Our target was a DUF4143 domain-containing protein from Corynebacterium: MLGANNQKLKEDLLTTGFLFESAVVHDLRIMVEALGGKIYHYRDSNGHEIDAVLTFPDGRWAAVEIKLGAKAALNAQDSLKKAVAQIKAAQPPAFLAIISGNGPTLTLGENTITFPLSSLGWHGK

Our starting binder was a nanobody: QVQLVESGGGLVQTGGSLRLSCAASGRTSSINNMGWFRQAPGKEREFVSSINLNGVLMFYANSVKGRFTISRDNAKNTVYLQMNSLKAEDTAVYYCAADTSEDSLRLEEEDFDYWGQGTQVTVSS

Structure prediction before any mutation:
Amino acid sequence: MLGANNQKLKEDLLTTGFLFESAVVHDLRIMVEALGGKIYHYRDSNGHEIDAVLTFPDGRWAAVEIKLGAKAALNAQDSLKKAVAQIKAAQPPAFLAIISGNGPTLTLGENTITFPLSSLGWHGK
Amino acid sequence: QVQLVESGGGLVQTGGSLRLSCAASGRTSSINNMGWFRQAPGKEREFVSSINLNGVLMFYANSVKGRFTISRDNAKNTVYLQMNSLKAEDTAVYYCAADTSEDSLRLEEEDFDYWGQGTQVTVSS
Repeated sequence: MLGANNQKLKEDLLTTGFLFESAVVHDLRIMVEALGGKIYHYRDSNGHEIDAVLTFPDGRWAAVEIKLGAKAALNAQDSLKKAVAQIKAAQPPAFLAIISGNGPTLTLGENTITFPLSSLGWHGK
Repeated sequence: QVQLVESGGGLVQTGGSLRLSCAASGRTSSINNMGWFRQAPGKEREFVSSINLNGVLMFYANSVKGRFTISRDNAKNTVYLQMNSLKAEDTAVYYCAADTSEDSLRLEEEDFDYWGQGTQVTVSS
């Protein structure tokens, strides 16, 4: 019975993670579009993926990963940086962010911050 | 409904340069991302480069980074590929491709909706 319960739990967590990502992207799109920007999901043929890439008319851009679990969010920096390295732009990314369900707010170094969704707010200039 | 016409291919020596152009016509307001793929004889078509609608983000296959530069002129509905330091392995038919997705940057062949007929690039020693 433990195996069947573990499989059900894994399926529920994956579904919850997908719904969380969709909710975060929805909120980000509203904010980005209010600033005249565009938001994209990025995926390349080498398996690099970024949940949200934000672009703005002045050439600024940013990359965001979304991880429901706090541990996953704390461990996402390296894969985010590798995916961001695939993108060429005239400006370096303004920031990298990892948004979590309930993780801590921390600077992870090299222009990267993690924070929970509840901390998400409009911080434009 | 969208037509893509490539030009600028030809024969060039190793170390040389070519500039490819792709002019879009028809319902061009539906075009978002544009890019280039290539197919060498006996090989599958592979991603070369792409650029998003506002030109902020550019993407390159590892094999062409530092040698190829993509750019876009939306007033002319045209995308360009400047190819420098050409190598024998760059010999291929180069295809322009267009994607109408508004919120995805996918670099895989099946994600592009419209295709040009291709232009031959041949690099000789």

Residues are numbered sequentially along each chain, without an antibody scheme. Every structure and outcome here was computed, and none was measured.

Let's begin with the site. The nanobody's CDR3 lay along the target strand bearing Tyr40, His41, Tyr42 and Arg43, hydrogen-bonding backbone to backbone. Next door, CDR2 covered a largely nonpolar patch around target Thr55, Trp61 and Ile87. Each candidate carried replacements in the parent sequence, meaning the best nanobody up to that point.

## Candidate 1

We began with aspartate in place of Asn54 and asparagine in place of Ser104, and the candidate ranked higher. Binder Asn54 had only grazed target Thr55 and Phe56, whereas aspartate hydrogen-bonded to Thr55. Position 104 stayed peripheral, and binder Asn52 lost its hydrogen bond to target Tyr40. A carboxylate is a good acceptor, so the new bond may have helped, though neither replacement was tested alone. Both entered the parent sequence.

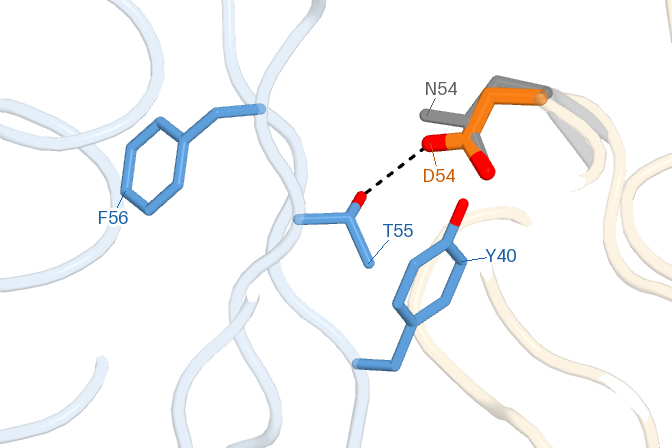
Aspartate (orange) in place of Asn54 (gray), with target Tyr40, Thr55 and Phe56 in blue. These views use one predicted model apiece and draw its polar contacts as dashes; the text counts only contacts that most of the models share.

## Candidate 2

With proline in place of Leu53 and methionine in place of Leu57, predicted binding was far weaker. Proline rested against target Tyr40, and methionine kept leucine's partners while adding target Val53. But binder Val56 lost target Thr55 and Trp61, and binder Met58 lost target Ala89. Perhaps the pair unsettled the fit of CDR2.

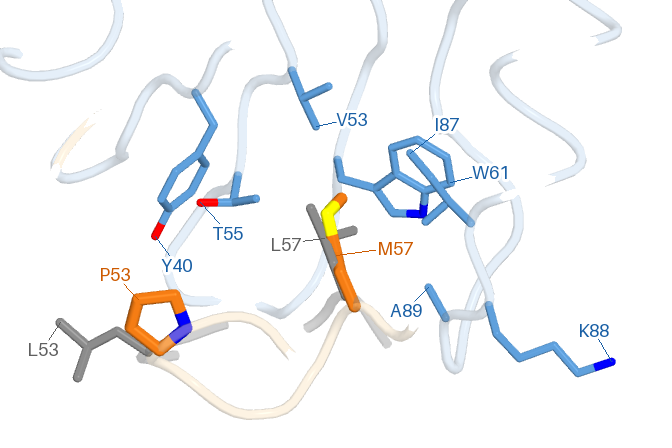
Proline in place of Leu53 and methionine in place of Leu57, near target Tyr40, Val53, Thr55 and Trp61.

## Candidate 3

Isoleucine in place of Asp103, with arginine in place of Glu108, ranked lower. Isoleucine kept the backbone bond to target His41 but gave up the salt bridge to target Arg29. At binder position 108, attraction to target Arg43 became a meeting of positive charges, plausibly part of the cost.

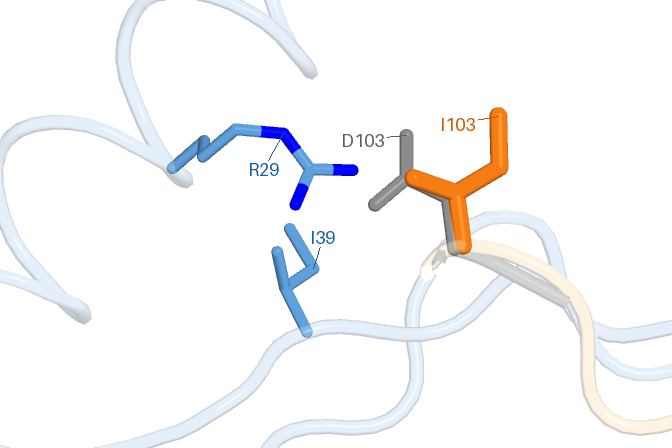
Isoleucine in place of Asp103, beside target Arg29 and Ile39.

## Candidate 4

Next came tyrosine in place of Leu57 and valine in place of Leu105, which ranked far lower. Binder Leu57 had nestled among target Thr55, Trp61 and Ile87, and binder Leu105 against target Tyr40 and Tyr42. The candidate could not be placed reliably on the target, so a mismatch of shape was only a guess.

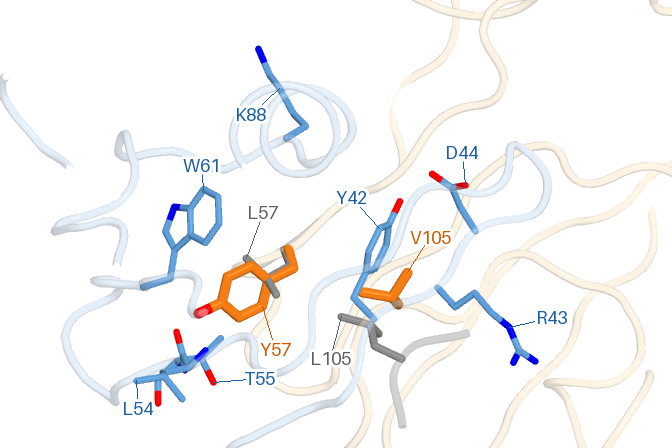
Tyrosine in place of Leu57 and valine in place of Leu105, laid onto the earlier pose near target Tyr42, Thr55 and Trp61.

## Candidate 5

Glutamine in place of Leu57 and asparagine in place of Leu105 were expected to reduce affinity. The nanobody sat differently: glutamine hydrogen-bonded to target Tyr42 and the backbone of target Gln86, while asparagine left the strand for target Ala89. These polar amides probably suited the leucines' nonpolar surroundings poorly.

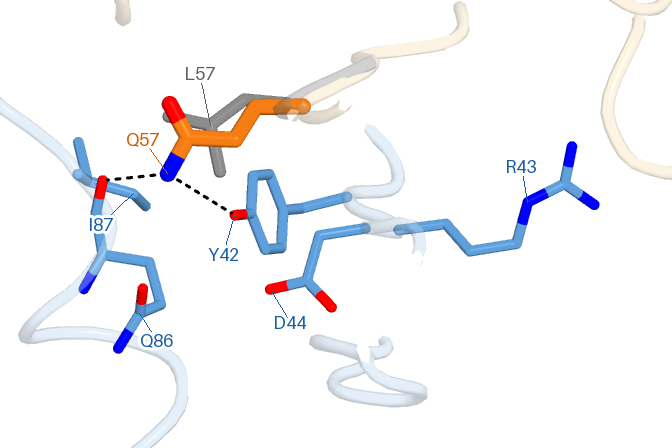
Glutamine in place of Leu57, with the old binder laid onto the new pose, near target Tyr42, Gln86 and Ile87.

## Candidate 6

Leucine in place of Asn32, plus methionine in place of Leu105, gave weaker predicted binding. Binder position 32 now only brushed target Tyr40. Methionine preserved the backbone bonds but lost target Tyr42, and binder Met58 lost target Ala89. Being nonpolar may not have been enough at 105, although either replacement could have been responsible.

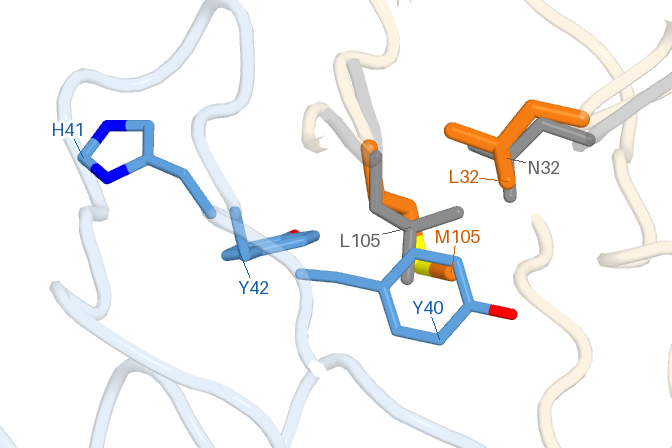
Leucine in place of Asn32 and methionine in place of Leu105, beside target Tyr40, His41 and Tyr42.

## Candidate 7

The candidate with proline in place of Arg106 and arginine in place of Glu108 ranked lower. Both old residues had engaged target Arg43, and neither newcomer held a lasting contact. Binder Leu105 and Leu107 also lost their backbone bonds to that arginine, despite gains elsewhere. Proline restricts the backbone and lacks an amide hydrogen, so it may have disrupted the pairing.

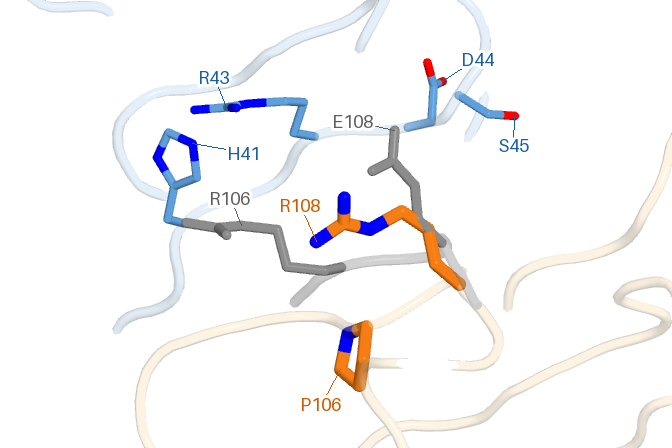
Proline in place of Arg106 and arginine in place of Glu108, near target His41, Arg43 and Ser45.

## Candidate 8

With asparagine in place of Leu105 and glutamine in place of Asp111, the nanobody was expected to be a weaker binder. Asparagine retained target Tyr40 but lost target Tyr42 and the backbone bond to target Arg43. Binder Arg106 and Glu108 lost packing too. Since binder Asp111 had only a glancing contact to lose, position 105 seemed the likelier cause.

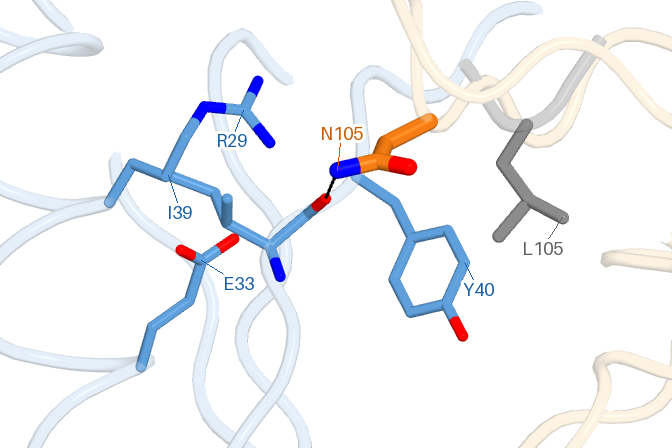
Asparagine in place of Leu105, with the old binder laid onto the new pose and target Arg29, Glu33, Ile39 and Tyr40 drawn.

## Candidate 9

Leucine in place of Met58 and asparagine in place of Leu107 together ranked lower. Position 58 held on to target Lys88 but let go of target Ala89. Binder Leu107 had lain against target Tyr42 and Asp44, whereas asparagine found no stable partner. That lost packing apparently outweighed new contacts from binder Asn52 and Leu57.

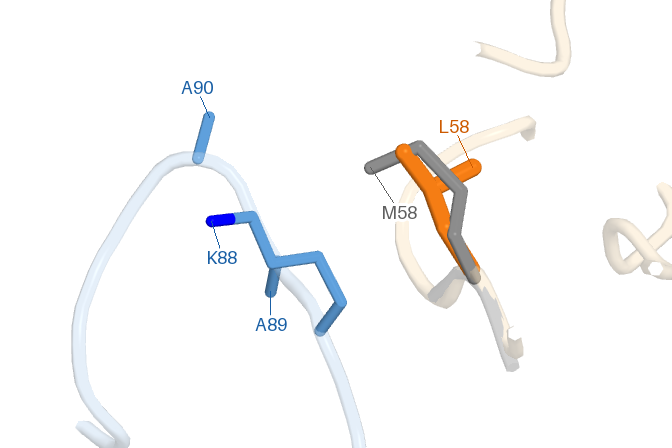
Leucine in place of Met58, beside target Lys88, Ala89 and Ala90.

## Candidate 10

For arginine in place of Asn32 and histidine in place of Asn104, predicted binding was much weaker. Position 32 lost its contact with target Tyr40, while histidine settled against target His41. These modest changes did not explain so large a drop.

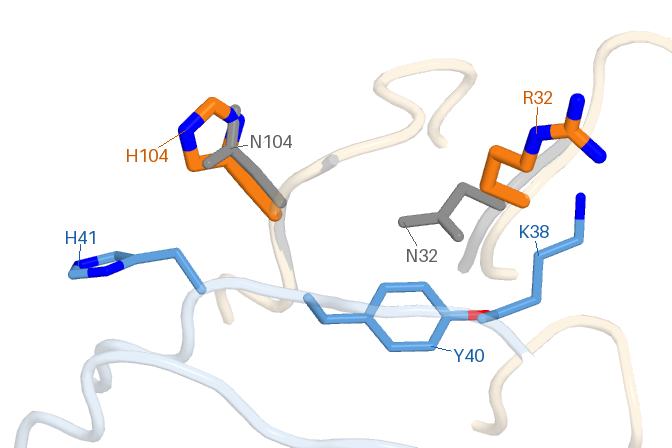
Arginine in place of Asn32 and histidine in place of Asn104, near target Lys38, Tyr40 and His41.

## Candidate 11

Isoleucine in place of Val56 and asparagine in place of Asp103 were expected to enhance affinity. Isoleucine touched target Thr55, Gly59 and Trp61, just as valine had, perhaps filling the space better with its extra carbon. Asparagine traded the salt bridge with target Arg29 for a hydrogen bond to the backbone of target Ile39, so a negative charge at 103 appeared dispensable. Both replacements joined the parent sequence.

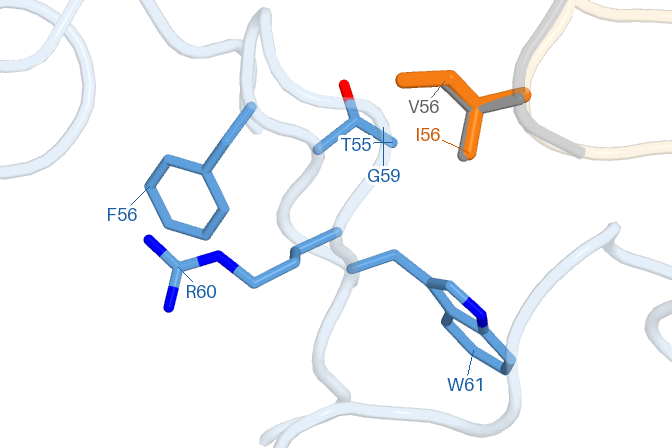
Isoleucine in place of Val56, beside target Thr55, Gly59 and Trp61.

## Candidate 12

Then came glutamate in place of Phe59 and arginine in place of Leu107, ranking far lower. Glutamate kept target Tyr42 but lost target Ile87. Arginine lost target Tyr42 and lay against target Asp44 without a salt bridge. Charged groups are costly to strip of water, which may have made them poor substitutes here.

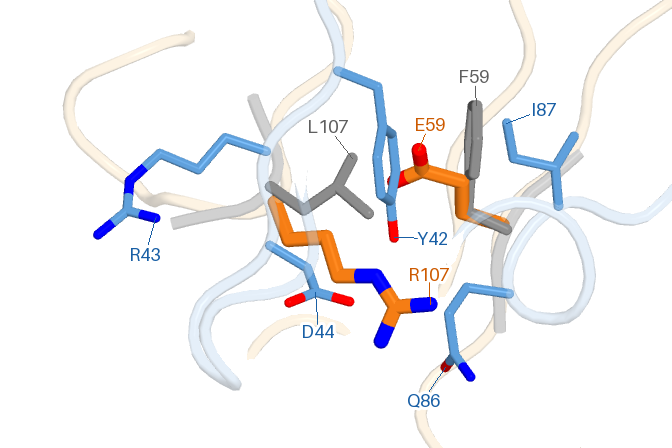
Glutamate in place of Phe59 and arginine in place of Leu107, near target Tyr42, Asp44 and Ile87.

## Candidate 13

With tyrosine in place of Asn103 and phenylalanine in place of Leu107, predicted binding was stronger. Where asparagine had bonded to the backbone of target Ile39, tyrosine packed against that residue and target Arg29, and hydrogen-bonded to target Glu33. Phenylalanine spread across target Tyr42, Arg43 and Asp44, though without leucine's backbone bond.

Binder Arg106 also gained hydrogen bonds to target His41, and binder Leu57 reached target Tyr40. The broad rings may together have seated the nanobody more snugly, and both passed into the parent sequence.

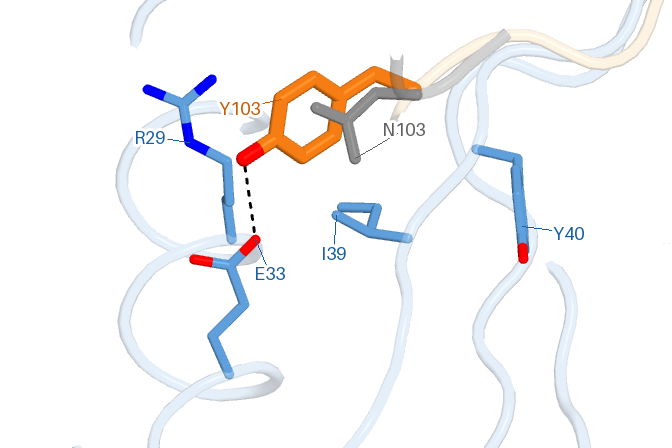
Tyrosine in place of Asn103, beside target Arg29, Glu33 and Ile39.

## Candidate 14

Phenylalanine in place of Tyr103, with leucine in place of Arg106, ranked lower. The ring kept its packing but had no hydroxyl to offer target Glu33. Leucine lost arginine's hold on target His41 and Arg43, and binder Leu105 lost its backbone bond to the latter. Missing hydrogen bonds at either position could have accounted for the result.

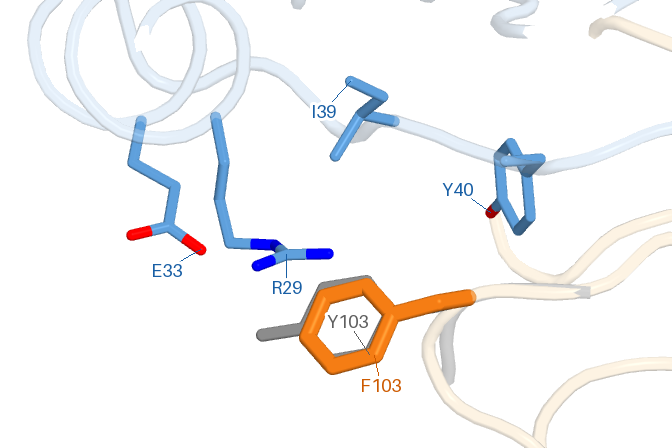
Phenylalanine in place of Tyr103, beside target Arg29, Glu33 and Ile39.

## Candidate 15

Leucine in place of Phe59 and isoleucine in place of Tyr103 were expected to reduce affinity sharply. Leucine still met target Tyr42 and Ile87, but isoleucine kept only the backbone bond to target His41. Binder Leu57, Met58 and Leu105 shed contacts as well. The smaller side chains probably covered less of the target, though their effects could not be separated.

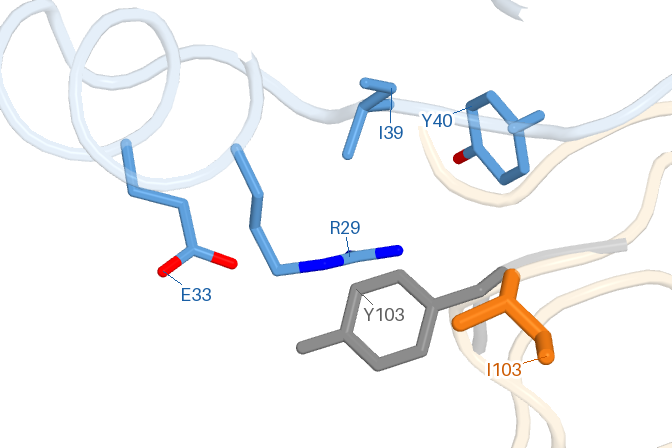
Isoleucine in place of Tyr103, with target Arg29, Glu33 and Ile39.

## Candidate 16

Given aspartate in place of Ile56 and phenylalanine in place of Tyr103, the candidate was expected to be a weaker binder. Aspartate gave up isoleucine's close fit to target Thr55, Gly59 and Trp61, and phenylalanine lost target Glu33 and Ile39. Binder Asp54 switched from target Thr55 to a salt bridge with target Lys38, apparently too little compensation.

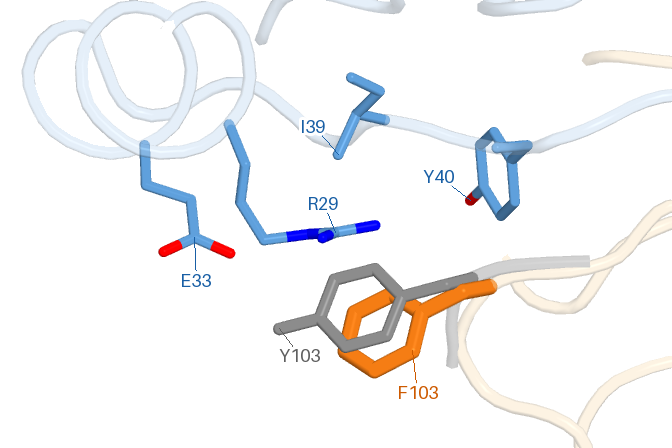
Phenylalanine in place of Tyr103, with target Arg29, Glu33, Ile39 and Tyr40.

## Candidate 17

Alanine in place of Tyr103 and tryptophan in place of Phe107 ranked lower. Alanine kept the backbone bond but no longer reached target Arg29, Glu33 or Ile39. Tryptophan, for all its size, touched only target Asp44, losing target Tyr42 and Arg43. Possibly one side chain was too small and the other too bulky.

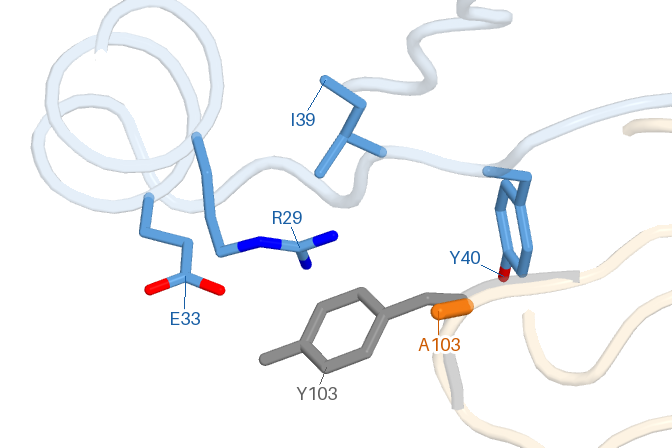
Alanine in place of Tyr103, with target Arg29, Glu33 and Ile39.

## Candidate 18

With arginine in place of Ile56 and glutamine in place of Leu105, predicted binding was far weaker. Arginine bonded to the backbone of target Phe56 but left target Thr55 and Trp61. Glutamine lost target Tyr42 and the backbone bond to target Arg43, while binder Asn52 and Asp54 lost hydrogen bonds too. Again, polar side chains seemed ill suited to these aromatic surfaces.

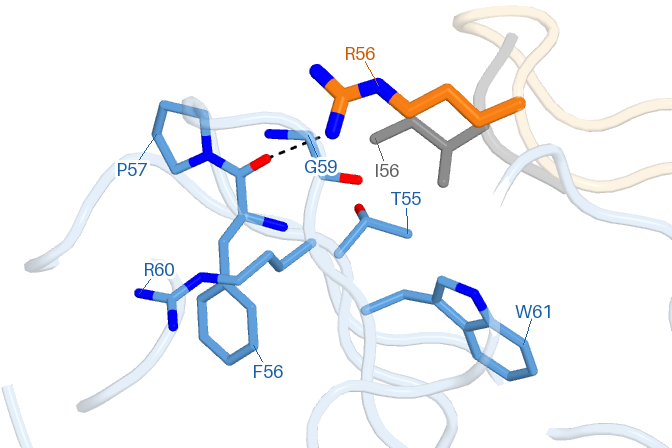
Arginine in place of Ile56, near target Thr55, Phe56, Gly59 and Trp61.

## What the predictions favored

The overall best was candidate 13, which ranked far higher than the starting nanobody: QVQLVESGGGLVQTGGSLRLSCAASGRTSSINNMGWFRQAPGKEREFVSSINLDGILMFYANSVKGRFTISRDNAKNTVYLQMNSLKAEDTAVYYCAADTSEYNLRFEEEDFDYWGQGTQVTVSS

It carried aspartate in place of Asn54, isoleucine in place of Val56, tyrosine in place of Asp103, asparagine in place of Ser104 and phenylalanine in place of Leu107. Its interface was predicted with confidence, although binder Glu102 sat near the like charge of target Glu33.

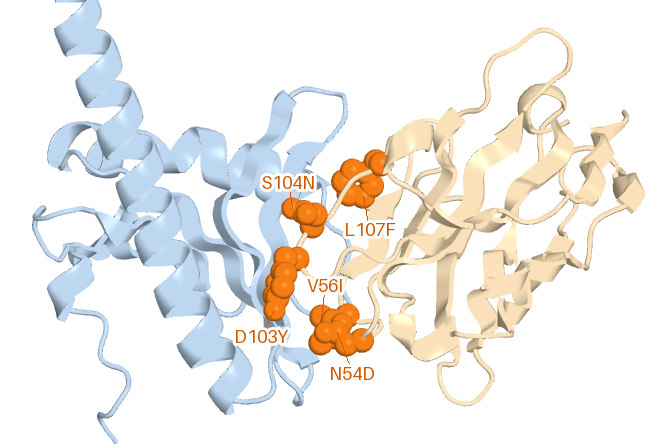
The whole final complex, with the target pale blue, the binder pale orange and side chains that differ from the start as orange spheres.

So what did this target want? Replacements always came in pairs, so preferences at single positions remain inferences. In CDR3, the predictions favored a backbone paired with target His41 and Arg43. Along it they favored Tyr103, offering a ring to target Arg29 and Ile39 and a hydroxyl to target Glu33; Leu105, spanning target Tyr40 and Tyr42; Arg106, bonding to target His41; and Phe107, covering target Tyr42 through Asp44.

In CDR2, they favored a hydrogen-bond acceptor at 54 facing target Thr55, followed by the nonpolar run of binder Ile56, Leu57, Met58 and Phe59 over target Trp61, Ile87, Lys88 and Tyr42.

They disfavored candidates with polar or charged side chains at binder positions 56, 57, 59, 105 or 107, proline at 53 or 106, arginine at 108, or leucine or arginine at 32. Even candidates with methionine at 105 or tryptophan at 107 ranked lower. Above all, the predictions favored nonpolar side chains of fitting shape, arranged around a well-paired backbone.